Sequence changes in a minibinder against a DUF2764 domain-containing protein

The target was a DUF2764 domain-containing protein.

Target sequence: MDKYYYFVAQLPALEFGQNTYITREYFLSQAQTWLGRRDFSLLLEADINNFSFGETKKALKEYREFEFNLRKGISLLRKPAGHAASEGKTDFLKQVVTQGSPLDIEKRLLEIRWKFIEEKEAGHYFDLEFLILYFLKLQILEVLFTFNKEKGTVVFDKFCEISIGVNI

Starting binder sequence: GYTRADVIAEATAFLEEMFPGASKEKIEAAVEKLIDENPEVKKLAAYYMGEDVSGSDDEEAEEEAYLQGYPLYYKIISTIVNN

Computed backbone of the complex, before any changes:
């Protein structure tokens, strides 16, 4: 059911690799005012960092399965050769994780997640499932922005002095 | 398969891109300490080495274990920046 026409109409379009002015905090604060208590609770379950496993919408269930298969596939690629029983299932992923720098690889993995979410948006326009998928995309951009933001050595050197006792 | 040394080398290369000008030796030391002492980083590093992170034969428990962490490099960066 398309309950959230007005809220969705206010949201900026998200594009992979483009900065957005909408933050997680702003999005959730707005969602809390527009969504009923149950729908907002279901939206909060779409946390890439800490998934819940209760009953939820189809879009989130499909994303969790996709994310699980992605993480397990990477883990299987890193096992000793004698344990590669599923190696054939991960051949395309092997190509993804063996090319480029570690940063390039992580960005490519983010784009793979993004493309999966865009496929699941089909048929969802102004409903809770659209908002769930939107929130997942916002979290992907949050990670990407963190990777792209320039950081000075002062932050790193301070961490070393406080946490590991190593001077510059 | 990936070893602890391989994970350290990859994380070091990643952090060298994120903190240009930082000493490679200090980055390696920081990565080693995080993998050994930070519970979340330790769990994610095991994931990257292909270790069984669930500790259970149950398929449902395995899915939950893989989904409880965030990617290793994002966790490392967040830990360094927010310290």
């Amino acid at each position: 059911m398309d309950k959230y026409y007005y809220f969705v109409a206010q949201l900026p379009a998200l594009e992979f690799g483009q900065n957005t002015y909408i933050t997680r905090e702003y999005f959730l604060s707005q969602a809390q005012t527009w969504l009923g208590r149950r729908d907002f609770s279901l939206l909060l379950e779409a946390d890439i960092n800490n998934f819940s496993f209760g009953e939820t919408k189809k879009a989130l269930k499909e994303y969790r399965e996709f994310e699980f298969n992605l993480r397990k596939g990477i883990s299987l690629l890193r096992k000793p050769a004698g344990h590669a029983a599923s190696e054939g299932k991960t051949d395309f992923l092997k190509q993804v994780v063996t090319q480029g720098s570690p940063l390039d690889i992580e960005k490519r993995l983010l784009e793979i997640r993004w493309k999966f979410i865009e496929e699941k948006e089909a048929g969802h326009y102004f409903d809770l499932e659209f908002l769930i998928l939107y929130f997942l995309k916002l979290q992907i951009l949050e990670v990407l922005f963190t990777f792209n933001k320039e950081k000075g050595t002062v932050v790193f050197d301070k961490f070393c002095e406080i946490s590991i006792g190593v001077n510059i | 398969g990936y070893t602890r040394a391989d994970v350290i080398a990859e994380a070091t290369a990643f952090l060298e891109e994120m903190f240009p000008g930082a000493s490679k030796e200090k980055i390696e030391a920081a990565v080693e300490k995080l993998i050994d002492e930070n519970p979340e980083v330790k769990k994610l590093a095991a994931y990257y080495m292909g270790e069984d992170v669930s500790g259970s034969d149950d398929e449902e428990a395995e899915e939950e274990a893989y989904l409880q962490g965030y990617p290793l490099y994002y966790k490392i960066i967040s830990t360094i920046v927010n310290n």

All structures and binding outcomes described here were computed rather than measured.

Round 1 introduced F14M/E63V/E64R/T79F, and the complex was predicted to be less tight than with the starting design, which remained the baseline. Binder Met14 kept phenylalanine's contacts with target Pro102, Leu103 and Phe147 but lost Glu106. In helix 4, Val63 and Arg64 both left target Phe53, and binder Glu62 lost its salt bridge to target Lys72. These losses may have outweighed the closer packing of Phe79 against target Phe159.

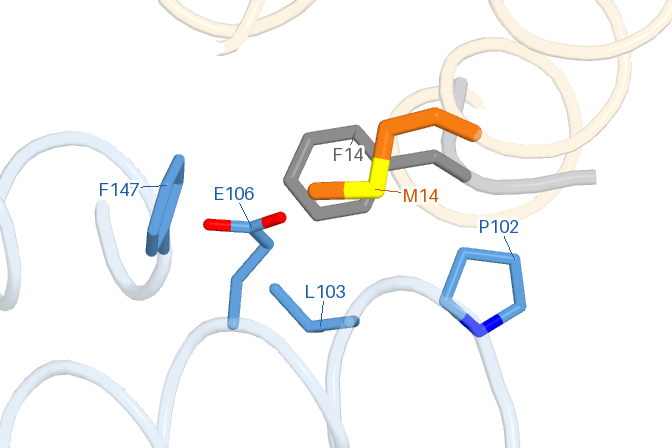
F14M with target Pro102, Leu103, Glu106 and Phe147, showing the old side chain in gray, the new one in orange and target residues in blue. Each close-up shows one of several predicted models, with close polar atoms joined by dashes; the text follows the consensus of the predictions, so the two can differ.

In round 2, the P20N/I27W/G50Q variant was predicted to be a weaker binder than the baseline. Trp27 in helix 2 lay against target Phe156, as isoleucine had, but binder Phe19 moved off target Lys151 and Phe156 toward Gly152. The bulky indole may have crowded this site, or replacing Pro20 may have loosened the loop carrying Phe19. Gln50 made no lasting contact.

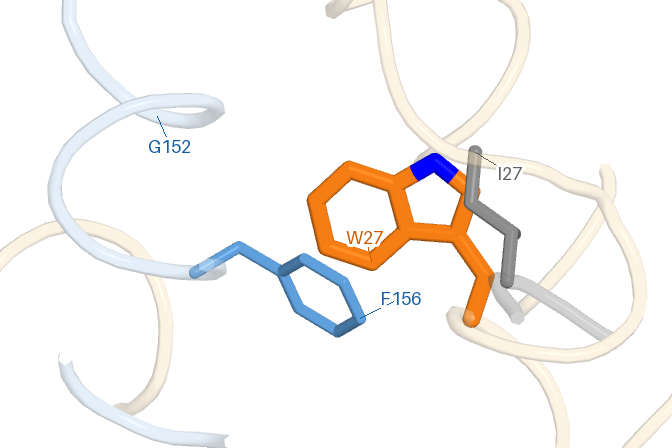
I27W with target Gly152 and Phe156.

In round 3, G1Y/M18E/Y66W left the binder's modelled hold far looser. The variant could not be placed reliably, so only the old contacts offered clues. Binder Met18 had touched target Leu103, Phe147 and Lys151, a largely nonpolar site likely to disfavor a carboxylate. Binder Tyr66 had fitted among target Phe68, Arg71, Lys72 and Ser75, where tryptophan may have lacked room.

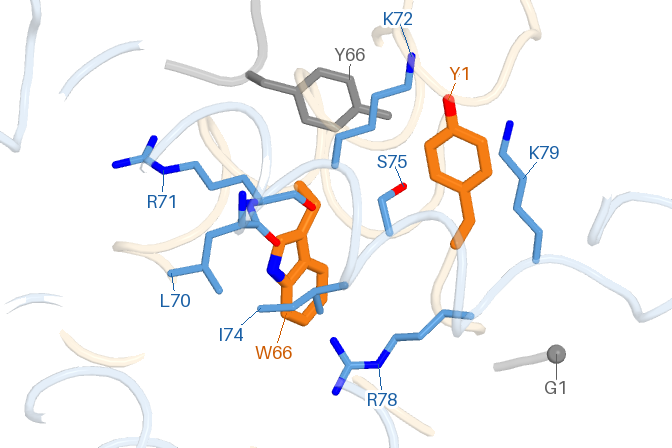
Y66W and G1Y laid onto the earlier pose, near target Arg71, Lys72, Ser75, Arg78 and Lys79.

Round 4 tested G21T, and the computed complex was about as tight as the baseline. The loop glycine had only grazed target Thr153, whereas threonine formed a hydrogen bond with it. Such a bond may gain little over those it replaces with water. The change was not kept.

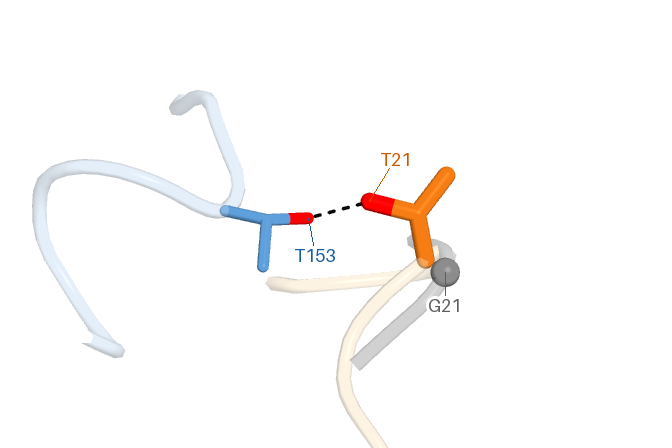
G21T beside target Thr153.

In round 5, the A13E variant was predicted to be the stronger binder and became the baseline. Glu13 in helix 1 rested against target Pro102, as alanine had, and its longer side chain may have covered the ring more fully. Elsewhere, a backbone hydrogen bond appeared between binder Gly69 and target Asn49. The new charge formed no salt bridge.

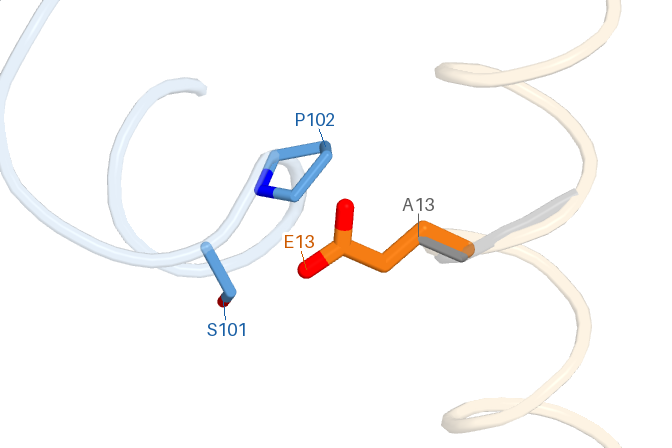
A13E with target Ser101 and Pro102.

In round 6, Y73L loosened the predicted hold relative to the new baseline. Leu73 in helix 5 retained tyrosine's contact with target Glu106 and added Pro102. The cost appeared to be indirect: binder Tyr2 lost its backbone hydrogen bond with target Arg78, while binder Met18 and Glu62 left target Leu103 and Phe68, respectively.

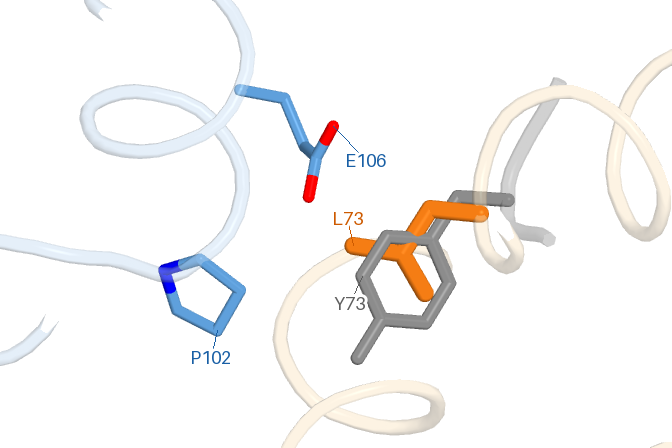
Y73L with target Pro102 and Glu106.

Round 7 tested L34V, giving a complex predicted to be far less tight than the baseline. Leu34 in helix 2 had reached target Phe159, but valine did not, and binder Lys26 also lost target Phe156. Valine is shorter and, being beta-branched, less suited to a helix, so both reach and helix geometry may have suffered.

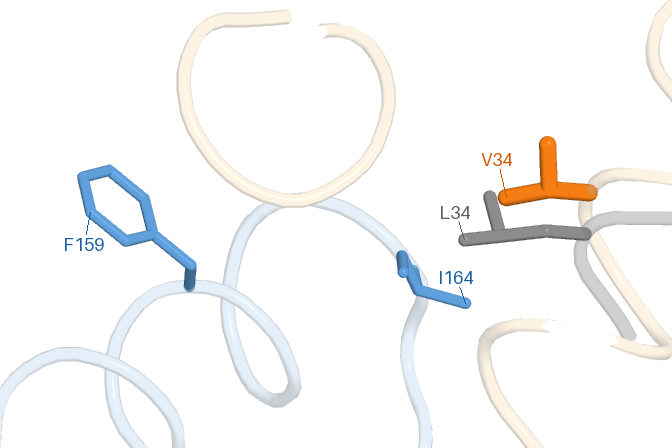
L34V with target Phe159 and Ile164.

In round 8, the A22V/K33L/E64M variant was expected to bind more weakly than the baseline. Val22 added contact with target Thr153. Leu33 lay against target Ser163 and Ile164 but could not donate lysine's hydrogen bond to the Ile164 backbone, and Met64 lost target Phe53. The added nonpolar surface apparently did not repay these losses.

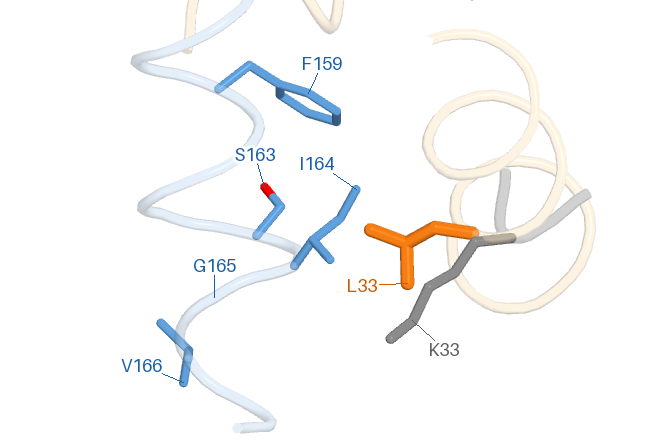
K33L with target Phe159 and Ser163 through Val166.

In round 9, E13Y/E17M/Y70Q/N83A made the computed hold far looser, and no dependable binding arrangement emerged. Binder Glu17 and Asn83 had formed hydrogen bonds to target Ser101 and Ser163, respectively, which nonpolar side chains would be unlikely to preserve. Gln70 lacked the ring that had covered target Ile48 and Asn49. The share of each change could not be separated.

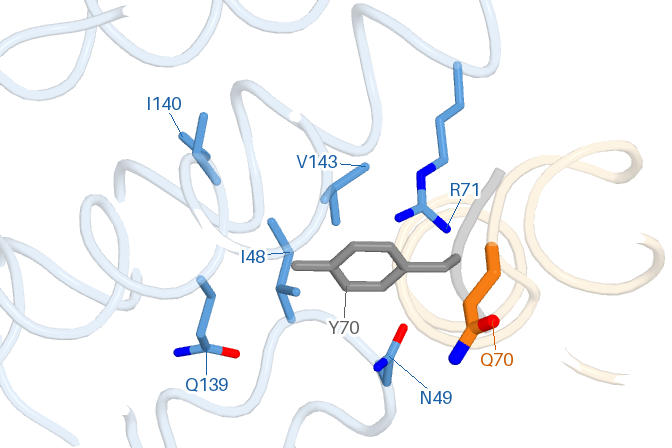
Y70Q laid onto the earlier pose, near target Ile48, Asn49, Arg71 and Val143.

Round 10 introduced Y2F/E62R/E63S, and the modelled complex was less tight than the baseline. Phe2 preserved tyrosine's interactions with target Arg78, while Ser63 traded target Phe68 for Phe53. Arg62 lost glutamate's packing and its salt bridge to target Lys72, plausibly through repulsion between like charges. Binder Tyr66 and Leu67 also lost their packing against target Arg71.

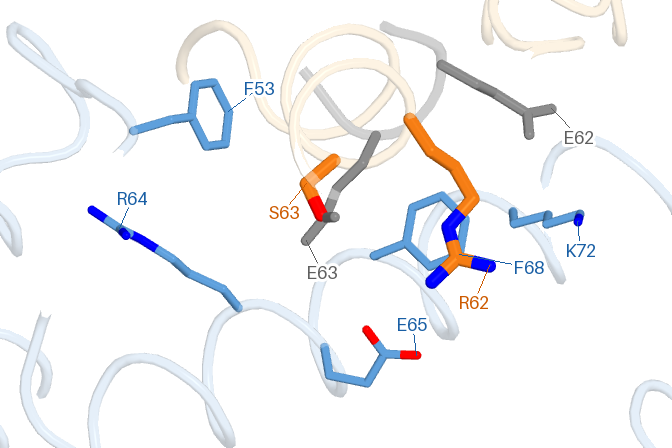
E63S and E62R with target Phe53, Arg64, Glu65, Phe68 and Lys72.

In round 11, the Y73L/I77L/V81I variant was predicted to be a stronger binder than the baseline, and all three helix 5 changes were carried forward. Leu77 kept target Phe147 and Lys151 and newly reached Thr146, while Ile81 stayed against target Lys151 and Leu73 against target Glu106. Since Y73L alone had been unfavorable, the gain probably came from a better nonpolar fit at position 77 or 81, or from the three settling together.

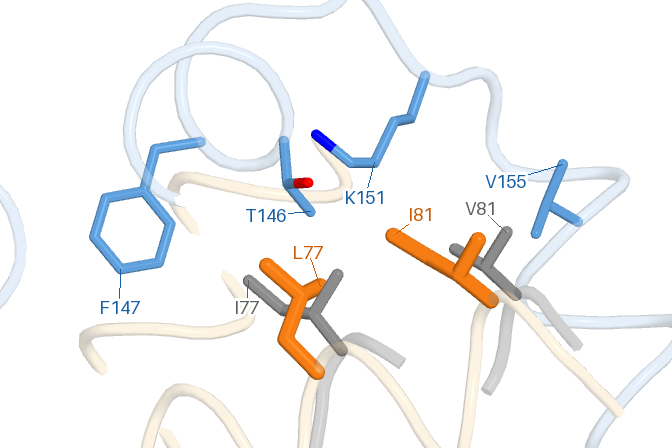
I77L and V81I with target Thr146, Phe147, Lys151 and Val155.

In round 12, A22S/M49R/E64K/S78K tightened the predicted hold, and this variant became the baseline. Ser22 and Lys64 maintained the existing contacts with target Phe156 and Phe53, respectively. Arg49 only brushed the target, and Lys78 made no lasting contact. Binder Lys33 gained a hydrogen bond to the backbone of target Ser163, but binder Glu10 lost its salt bridge to target Arg78, and binder Tyr70 lost some packing. The contacts did not clearly explain the gain.

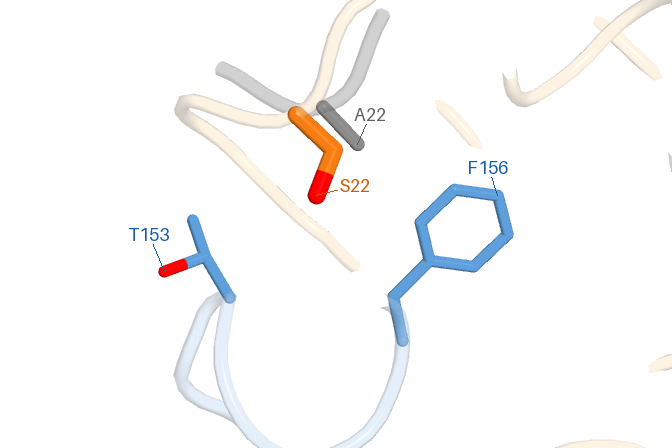
A22S with target Thr153 and Phe156.

Round 13 tested F19R/Y48Q/Y66F/I80R, and the complex was predicted to be far less tight than the baseline, with the binder's position uncertain. Binder Phe19 and Ile80 had both lain against target Phe156, and Ile80 also against target Phe159, so the arginines probably brought charge into a hydrophobic cluster. Replacing binder Tyr48, which had hydrogen-bonded to target Arg78, or removing the Tyr66 hydroxyl may also have contributed.

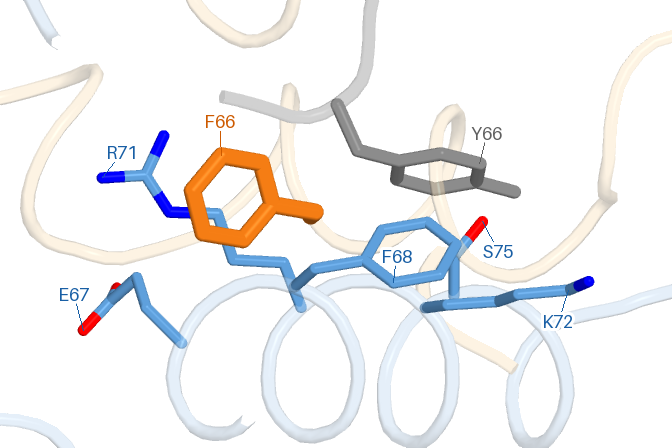
Y66F laid onto the earlier pose, with target Glu67, Phe68, Arg71, Lys72 and Ser75.

In round 14, the E37L/L77H/N83Y variant was computed to be by far the weaker binder. Leu37 and Tyr83 both met target Phe159, but His77 lost leucine's contact with target Lys151. The binder shifted, taking its Phe19 off target Lys151 and Val155 and bringing its Glu17 near the like-charged target Asp104. A polar ring at position 77 or crowding around target Phe159 could have caused the shift.

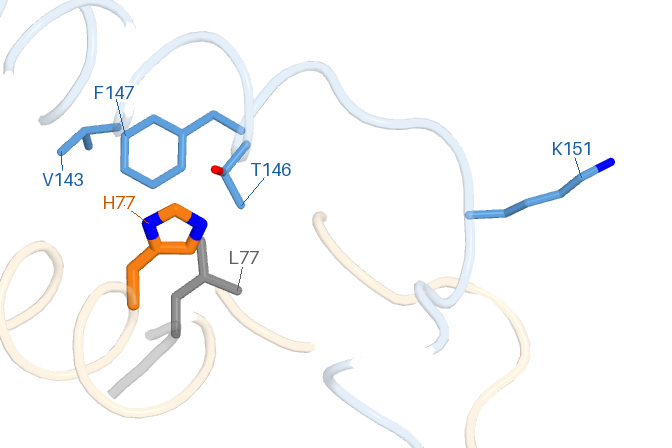
L77H with target Val143, Thr146, Phe147 and Lys151.

In round 15, E13Q/A30R/Y70F/L77M left the predicted hold far looser than the baseline's. Gln13 still touched target Pro102, but Arg30 lost alanine's contact with target Phe156, probably being too large and polar for the site. Phe70, lacking a hydroxyl, gave up the hydrogen bond and packing with target Asn49, and Met77 lost target Lys151.

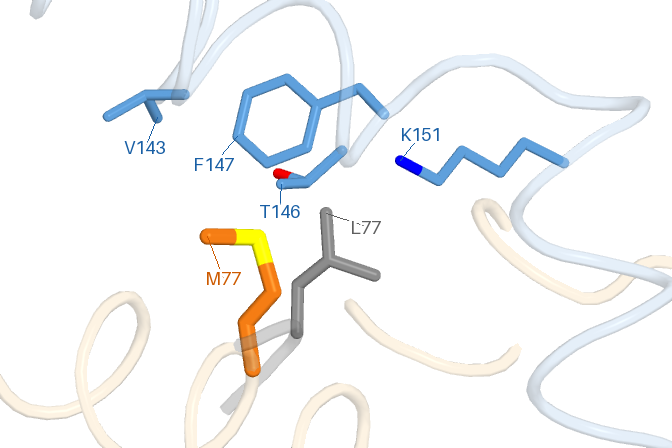
L77M with target Val143, Thr146, Phe147 and Lys151.

The best design was therefore the round 12 variant, which carried A13E/A22S/M49R/E64K/Y73L/I77L/S78K/V81I and was predicted to bind far more tightly than the starting design.

Final binder sequence: GYTRADVIAEATEFLEEMFPGSSKEKIEAAVEKLIDENPEVKKLAAYYRGEDVSGSDDEEAEEKAYLQGYPLLYKILKTIINN

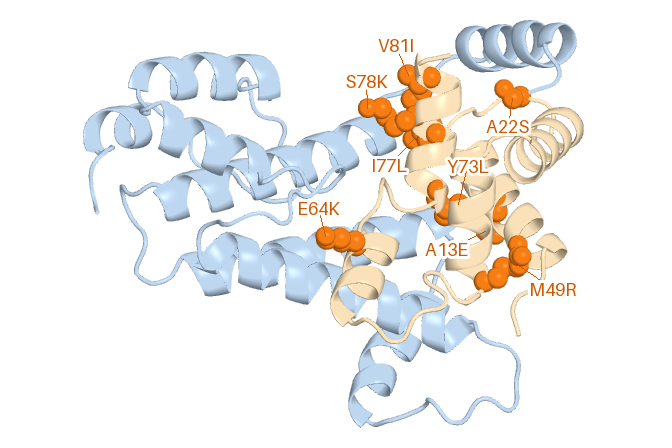
The final complex, with the target in pale blue, the binder in pale orange and side chains that differ from the start as orange spheres.

Overall, the predictions favored closely fitted nonpolar side chains over target Leu103, Phe147, Phe156 and Phe159. Binder Phe14, Met18, Phe19, Ile27, Ala30, Leu34, Tyr74, Leu77 and Ile80 supplied this surface, with the clearest single-change evidence for leucine at position 34. Glutamate was preferred to alanine at binder position 13, beside target Pro102, while Leu73, Leu77 and Ile81 were supported only as a set. In helix 4, the favored designs kept Tyr66 and Leu67 against target Phe68 and Arg71, and acidic Glu62 opposite target Lys72. They also retained tyrosines at binder positions 48 and 70, able to hydrogen-bond to target Arg78 and Asn49.

The predictions disfavored shortening binder Leu34 to valine and introducing Leu73 alone. They also disfavored variants with charge at binder positions 18, 19, 30 or 80, tryptophan at 27 or 66, a reversed charge at 62, a replaced Tyr70, or histidine or methionine at 77, although each of these was tested only alongside other changes.